The target is a phosphate transport regulator.

Target sequence: MLFGKLLPREGNFFEMFNQHAARIVEAAHAFSRLVANYSDAGLRERYTREVDAAERAADRVTHEVNRLIHKTFITPIDRDQIHTLINTMDDVADLIQDSAETMSLYDLRQVNEEITRLTDLSVKCCERLQDAVGLIARLADASTAEAALKTCEEIDRLESDADRVMRSAMSKLFREEPDVREVLKLKAIYELLETVTDKCEDVANVIEGIVLENS

Starting binder sequence: DIAALERLVAATTDDRQRRVLRIHIDFGTFLLIYADAARDSDPDDAEEYQSYFDRGIPAFRRRLRRVRRRS

Predicted starting complex, target first:
């Protein structure tokens, strides 16, 4: 009994996936609070540090999963899918951190409605990603597999929405913003935020592949 | 030339190579923003601009390391 809980087994990988997804959601929520409180320099700095901390915690889980793959003779799902899943998830955390970092590096003075909308969509994507990851351990159950696929479809819809918001924001930016420096700043930020949702869709695609192989 | 690099990104099919190119384009954008700011500003602000460079260079190097590490 206790040895099953302490040894690297299929439960350990699934728990680490859940731990990583939780760190992604923490990063997304900290980023959302950063955006919501952007006018307050102290809160801006605090929430940036929280994004950084969540990314570091996610990175540590990624390294542990990759180390455990090498130590585990038989894995609960395909070894290449574990590797792809965890590394693609880590890209999500990295991109959230890159977004907060870029806003600071470019000395963005205020956030706008477009950044807020892209942020809200990114948060929703990350929350759905956590939901989908949480179902991987139970894919042998048909209703769980169906729920995982439905959650992946929702991630696809959220990414489509973010792409539309980003394209509209970009069009408005090039039409209405006269300062080329501001255009360059906002373009980079809009692209990073949409890329968060795009990477969440990549994770969903990996999960769909895992469902196919294990249900 | 950022426009030339953007055309190269569009022509590049390998995902890792495309991501590396994107990081270089973003670093070039960063440098352009600060070159323009330095040209337009009071010379007494030099320490502030150095602070942004001191943060930005390691940030973009870290992004490159992360992409290369995943190969």
């Amino acid at each position: 009994m206790l040895f099953g809980k302490l040894l690297p087994r299929e439960g350990n990988f699934f728990e680490m996936f859940n731990q990583h997804a939780a760190r992604i959601v923490e990063a997304a929520h900290a980023f959302s609070r950063l955006v919501a409180n952007y006018s307050d320099a102290g809160l801006r700095e605090r929430y940036t540090r929280e994004v950084d901390a969540a990314e570091r915690a996610a990175d540590r889980v990624t390294h542990e999963v990759n180390r455990l793959i090498h130590k585990t003779f038989i894995t609960p799902i395909d070894r290449d899918q574990i590797h792809t899943l965890i590394n693609t998830m880590d890209d999500v955390a990295d991109l959230i951190q890159d977004s907060a970092e870029t806003m600071s590096l470019y000395d963005l003075r205020q956030v706008n409605e477009e950044i807020t909308r892209l942020t809200d969509l990114s948060v929703k994507c990350c929350e759905r990603l956590q939901d989908a990851v949480g179902l991987i351990a139970r894919l042998a159950d048909a209703s769980t597999a169906e729920a995982a696929l439905k959650t992946c479809e929702e991630i696809d819809r959220l990414e489509s929405d973010a792409d539309r918001v980003m394209r509209s924001a970009m069009s408005k930016l090039f039409r209405e913003e006269p300062d080329v420096r501001e255009v360059l700043k906002l373009k980079a930020i809009y692209e990073l935020l949409e890329t968060v949702t795009d990477k969440c869709e990549d994770v969903a695609n990996v999960i769909e592949g895992i469902v196919l192989e294990n249900s | 030339d950022i426009a030339a690099l953007e055309r190269l990104v569009a022509a590049t099919t390998d995902d890792r190579q495309r991501r590396v190119l994107r990081i270089h384009i973003d670093f070039g954008t960063f440098l352009l923003i600060y070159a323009d700011a330095a040209r337009d500003s009071d010379p007494d602000d030099a320490e502030e601009y150095q602070s942004y460079f001191d943060r930005g260079i390691p940030a973009f190097r870290r992004r490159l390391r992360r992409v290369r590490r995943r190969s």

Every structure and binding outcome I describe is a computational prediction, and none comes from an assay.

## Round 1: Thr29 to Val

With the binder's Thr29 changed to Val, the target is predicted to be engaged better than by the starting design. In helix 2, threonine rests against the target's Leu184. Valine keeps that contact and also meets the target's Tyr106. Swapping a hydroxyl for a methyl probably suits these hydrophobic neighbours, even though binder Asp40 loses its salt bridge to target Arg181. We keep Val29, and this design becomes the template, the best so far, on which the next change is made.

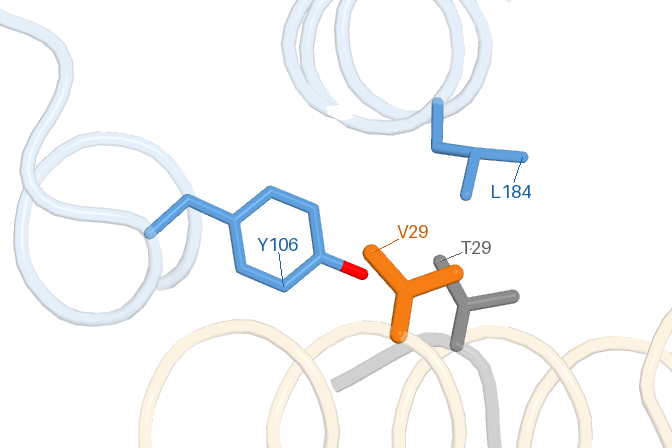
Binder Thr29 (gray) to Val (orange), with the target's Tyr106 and Leu184 in blue. Here and below, any dashes link polar atoms that lie close in one sampled model; a bond that most other predictions lack is treated as absent in the text.

## Round 2: Ile33 to Tyr, Phe53 to Leu

My guess, from the prediction, is that changing Ile33 to Tyr and Phe53 to Leu greatly strengthens binding. Isoleucine, in helix 2, touches the target's Tyr106 and Lys185. Tyrosine keeps both, adds a hydrogen bond to that lysine and reaches target Arg181, which binder Ala37 now meets too. Position 53, in helix 3, has no lasting target contact either way. Tyrosine is the likelier contributor, but the changes come together, and we carry both forward.

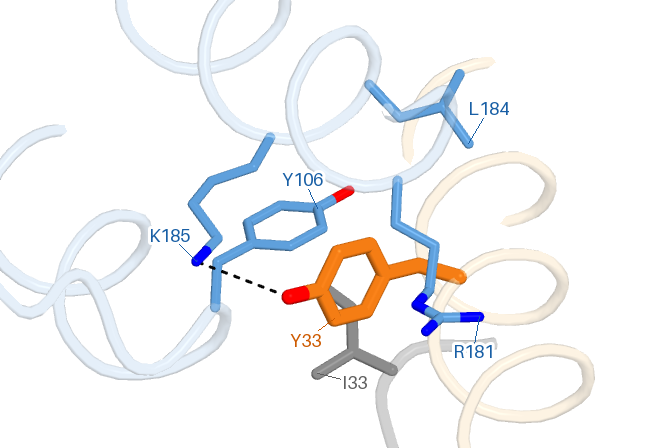
Binder Ile33 to Tyr, among the target's Tyr106, Arg181, Leu184 and Lys185.

## Round 3: Tyr52 to Pro, Phe60 to Leu

After changing Tyr52 to Pro and Phe60 to Leu, both in helix 3, the predicted affinity is far lower. In the template, Tyr52 lies against the target's Leu105 and Asp107 and hydrogen bonds to the latter, while Phe60 just grazes that leucine. The new binder cannot be placed reliably, so there are no new contacts to read. I suspect proline disrupts the helix, though I can't separate the changes. The template stays.

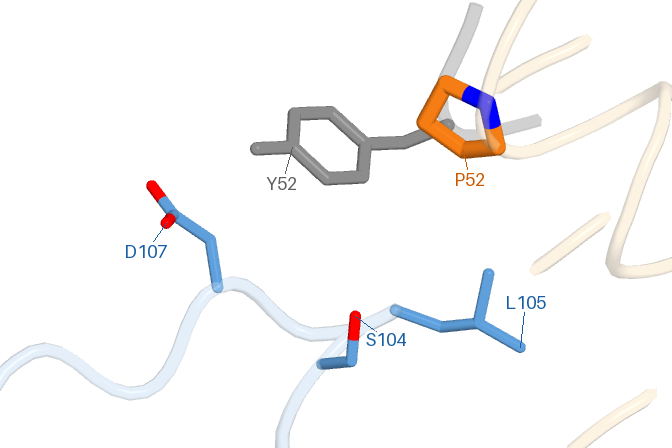
Binder Tyr52 to Pro, with the target's Ser104, Leu105 and Asp107.

## Round 4: Asp26 to Leu

For Asp26 to Leu in the binder, the computed verdict is worse binding. This helix 2 aspartate sits near the target's Glu191, a like charge. Leucine removes that pairing and contacts the target's Ala188 and Leu192, which sounds attractive. Elsewhere, however, binder Arg62 loses its salt bridge to target Asp98, and binder Asp15 approaches the target's acidic Asp91 and Asp202 while pairing with its Lys199. These mixed shifts give no clear cause. We keep aspartate.

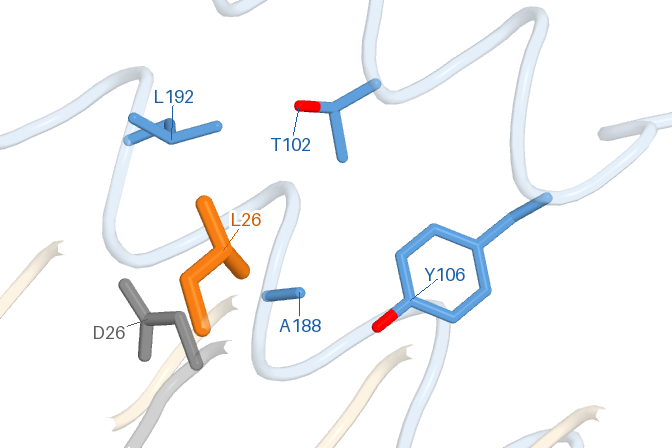
Binder Asp26 to Leu, near the target's Thr102, Tyr106, Ala188 and Leu192.

## Round 5: Tyr52 to Asn

With Tyr52 to Asn in place, the modelled binder engages the target about as well as the template does. Asparagine gives up the hydrogen bond and packing with target Asp107, and only brushes target Leu105. So the tyrosine's contacts seem dispensable, which points to proline or the change at position 60 as the trouble in round 3. The template retains Tyr52.

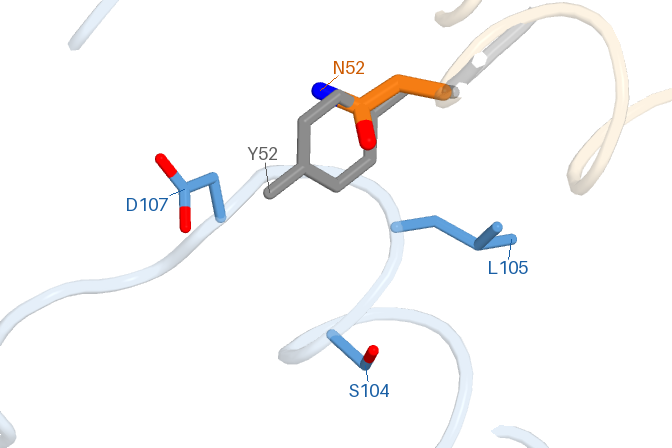
Binder Tyr52 to Asn, beside the target's Ser104, Leu105 and Asp107.

## Round 6: Arg70 to Lys

I expect from the computation that Arg70 to Lys strengthens binding. At the end of helix 3, either side chain lies against the target's Asn87 and Asp90 and forms salt bridges with its Asp90, Asp91 and Asp94. A positive charge suits this acidic patch, but the unchanged contacts don't explain the preference for lysine. Lys70 joins the template.

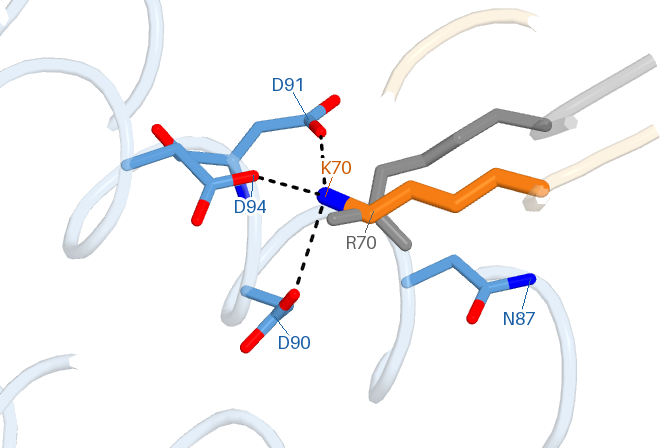
Binder Arg70 to Lys, with the target's Asn87, Asp90, Asp91 and Asp94.

## Round 7: Asp26 to Leu, Tyr49 to Asn

After Asp26 to Leu and Tyr49 to Asn, the computed affinity is lower. Leucine again meets the target's Ala188 and Leu192, now with a backbone hydrogen bond to its Tyr106. Position 49, in helix 3, makes no sustained contact before or after. Despite some new packing elsewhere, binder Tyr33 loses touch with target Tyr106 and Lys185, and binder Ala37 with target Arg181, which may outweigh the gains. Neither change is kept.

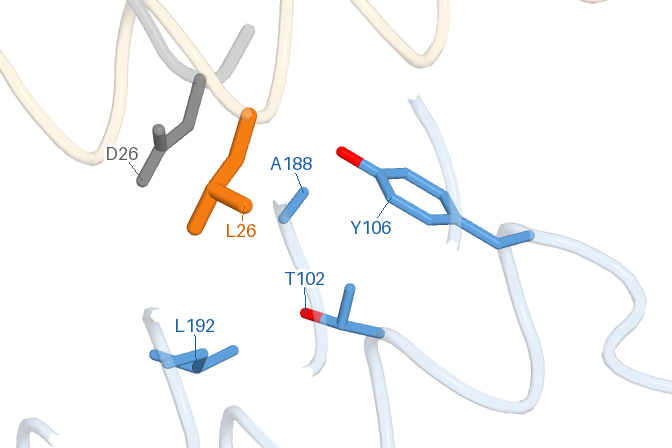
Binder Asp26 to Leu, with the target's Thr102, Tyr106, Ala188 and Leu192.

## Round 8: Arg22 to Gln

The predicted binding verdict on Arg22 to Gln is roughly steady. This helix 2 arginine only skims the target's Glu191, and glutamine finds no regular partner, so there seems to be little to lose. The template keeps Arg22.

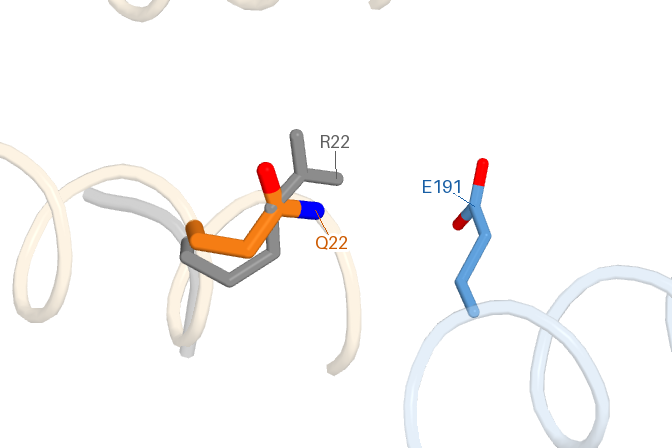
Binder Arg22 to Gln, with the target's Glu191.

## Round 9: Asp26 to Leu

With Asp26 to Leu alone, now on the Lys70 template, the target is predicted to be engaged far less well. Leucine trades the like charge near target Glu191 for contact with target Tyr106 and Ala188. Binder Tyr34 and Phe60 gain packing against target Leu105, while binder Ala37 leaves target Arg181. The contacts hardly explain so large a drop, but every design with Leu26 has fallen behind: extra hydrophobic contact is no guarantee. Asp26 stays.

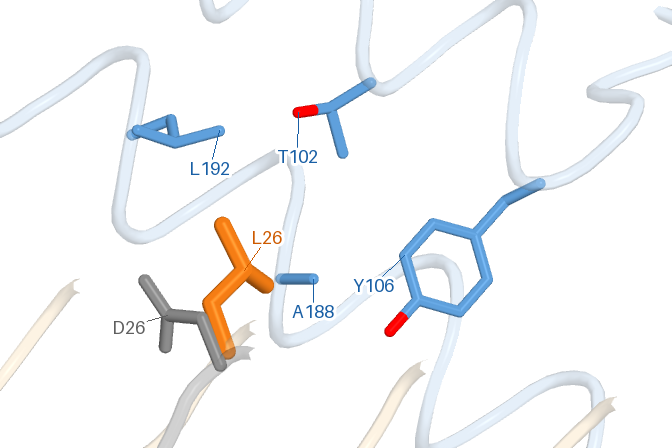
Binder Asp26 to Leu, alongside the target's Thr102, Tyr106, Ala188 and Leu192.

## Round 10: Ala59 to Val

My reading of the prediction is that Ala59 to Val weakens binding. Alanine, in helix 3, tucks against the target's Glu101. Valine contacts the target's Leu105 instead, and binder Lys70 loses contact with target Asn87. Perhaps the bulkier, branched side chain alters how the helix sits. We keep alanine.

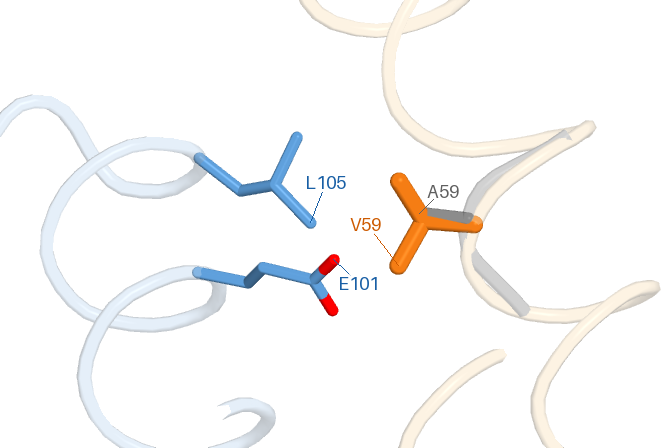
Binder Ala59 to Val, near the target's Glu101 and Leu105.

## Round 11: Tyr33 to Val, Lys70 to Arg

After Tyr33 to Val and Lys70 to Arg, the modelled affinity is much lower. No trustworthy bound arrangement emerges, so I can reason only from the old contacts. Valine is probably too short to span the target's Tyr106, Arg181 and Lys185 as tyrosine does, and arginine reverses the helpful change of round 6. Both may contribute, and we take neither.

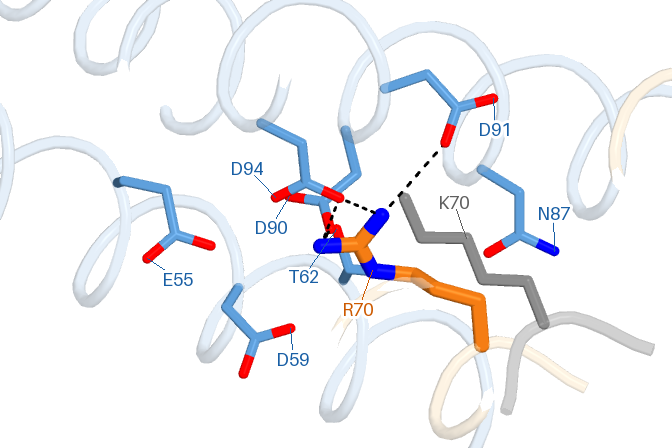
Binder Lys70 to Arg, with target residues including Asn87, Asp90, Asp91 and Asp94.

## Round 12: Tyr33 to Leu, Arg68 to Ala

For Tyr33 to Leu with Arg68 to Ala, the verdict is poorer predicted binding. Leucine still reaches the target's Tyr106, Arg181 and Lys185, and position 68, in helix 3, has no persistent contact in either form. Binder Arg22 gains a salt bridge to target Glu191, but binder Ala37 again parts from target Arg181. The aromatic ring may fit better, though losing Arg68 could matter too. The template is unchanged.

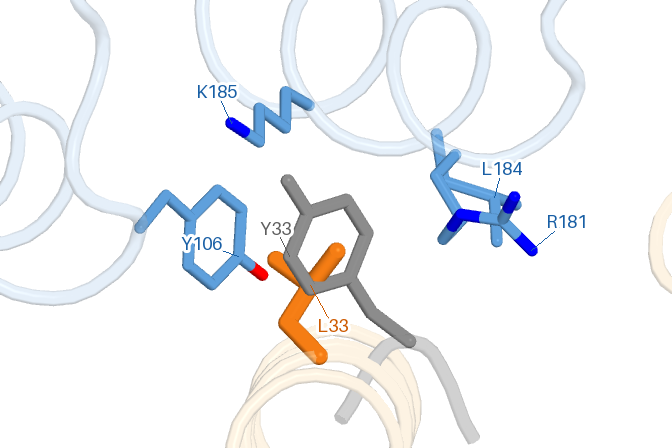
Binder Tyr33 to Leu, among the target's Tyr106, Arg181, Leu184 and Lys185.

## Round 13: Arg22 to Gln, Ala59 to Val

With Arg22 to Gln and Ala59 to Val together, the binder is computed to hold the target less well than the template does. Glutamine loses a faint contact with target Glu191, and position 59 again shifts from the target's Glu101 to its Leu105. Having seen each change alone, we can reasonably suspect valine. Neither goes forward.

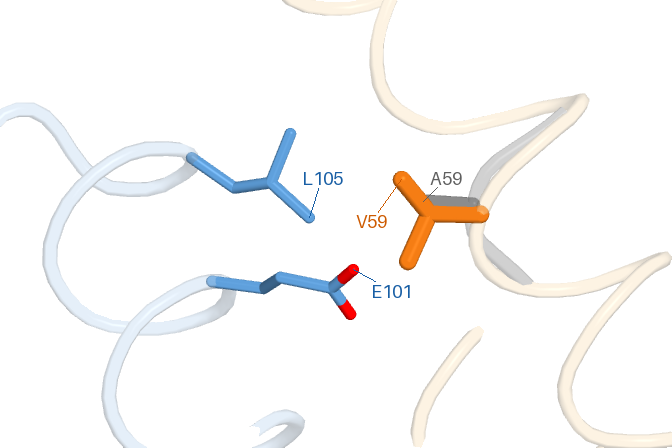
Binder Ala59 to Val, beside the target's Glu101 and Leu105.

## Round 14: Asp1 to Thr

My guess, going by the model, is that Asp1 to Thr leaves binding about the same. This residue sits in a loop at the binder's very start, where neither side chain settles against the target. We leave Asp1 in the template.

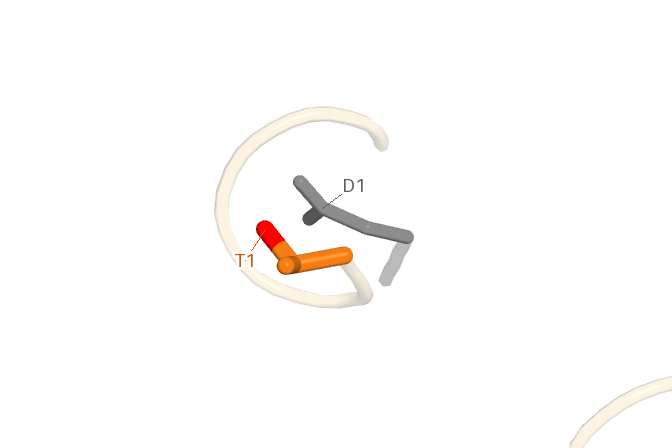
Binder Asp1 to Thr, with no target residue near enough to draw.

## Round 15: Tyr33 to Trp, Arg55 to Ile

After Tyr33 to Trp and Arg55 to Ile, the expected affinity is far lower. Tryptophan keeps the target's Tyr106 and Arg181 but exchanges its Lys185 for Leu184. In helix 3, Arg55 only grazes the target's Ser104 and Leu105, whereas isoleucine rests against that leucine. Meanwhile, binder Tyr34 loses its hydrogen bond to the same leucine's backbone, binder Tyr52 loses its packing there, and binder Ala37 separates from target Arg181. Either change might be crowding out its neighbours, and both are dropped.

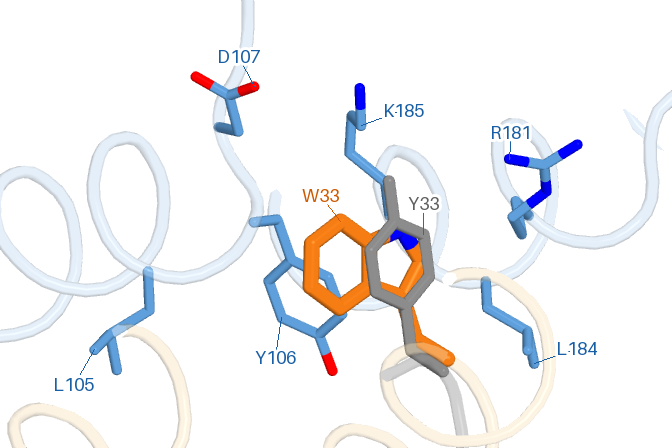
Binder Tyr33 to Trp, with target residues including Tyr106, Arg181, Leu184 and Lys185.

## The resulting design

The best design comes from round 6 and carries Thr29 to Val, Ile33 to Tyr, Phe53 to Leu and Arg70 to Lys. It is predicted to bind far better than the start, with a confidently modelled interface.

Final binder sequence: DIAALERLVAATTDDRQRRVLRIHIDFGVFLLYYADAARDSDPDDAEEYQSYLDRGIPAFRRRLRRVRRKS

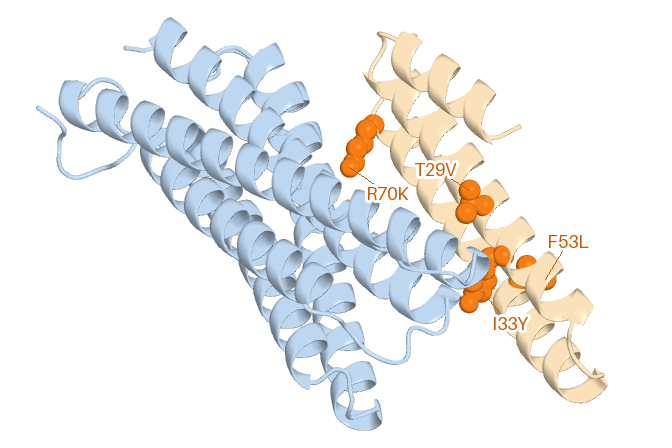
The final complex, with the target pale blue, the binder pale orange and side chains that differ from the start as orange spheres.

So what does this target want? On binder helix 2, the predictions favor a small hydrophobic valine at 29 against target Leu184, and tyrosine at 33 across target Tyr106, Arg181 and Lys185, although position 33 is never changed alone. Around them, binder Phe30 and Tyr34 engage target Leu105, while binder Asp36, Ala37 and Asp40 meet target Arg181.

On helix 3, they favor positive charges facing the target's acidic stretch of Asp90, Asp91, Asp94, Asp98 and Glu101. The binder supplies Arg62, Arg63 and Arg66, which are never varied, and lysine in preference to arginine at 70, with Arg19 joining from helix 2. Binder position 59 does better as a small alanine, while 22 and 52 tolerate polar amide side chains.

Finally, the predictions argue against leucine at binder position 26, however inviting that swap looks, and against valine at 59. With less certainty, because these changes come in pairs, they also discourage proline within helix 3 and replacing Tyr33 with valine, leucine or tryptophan.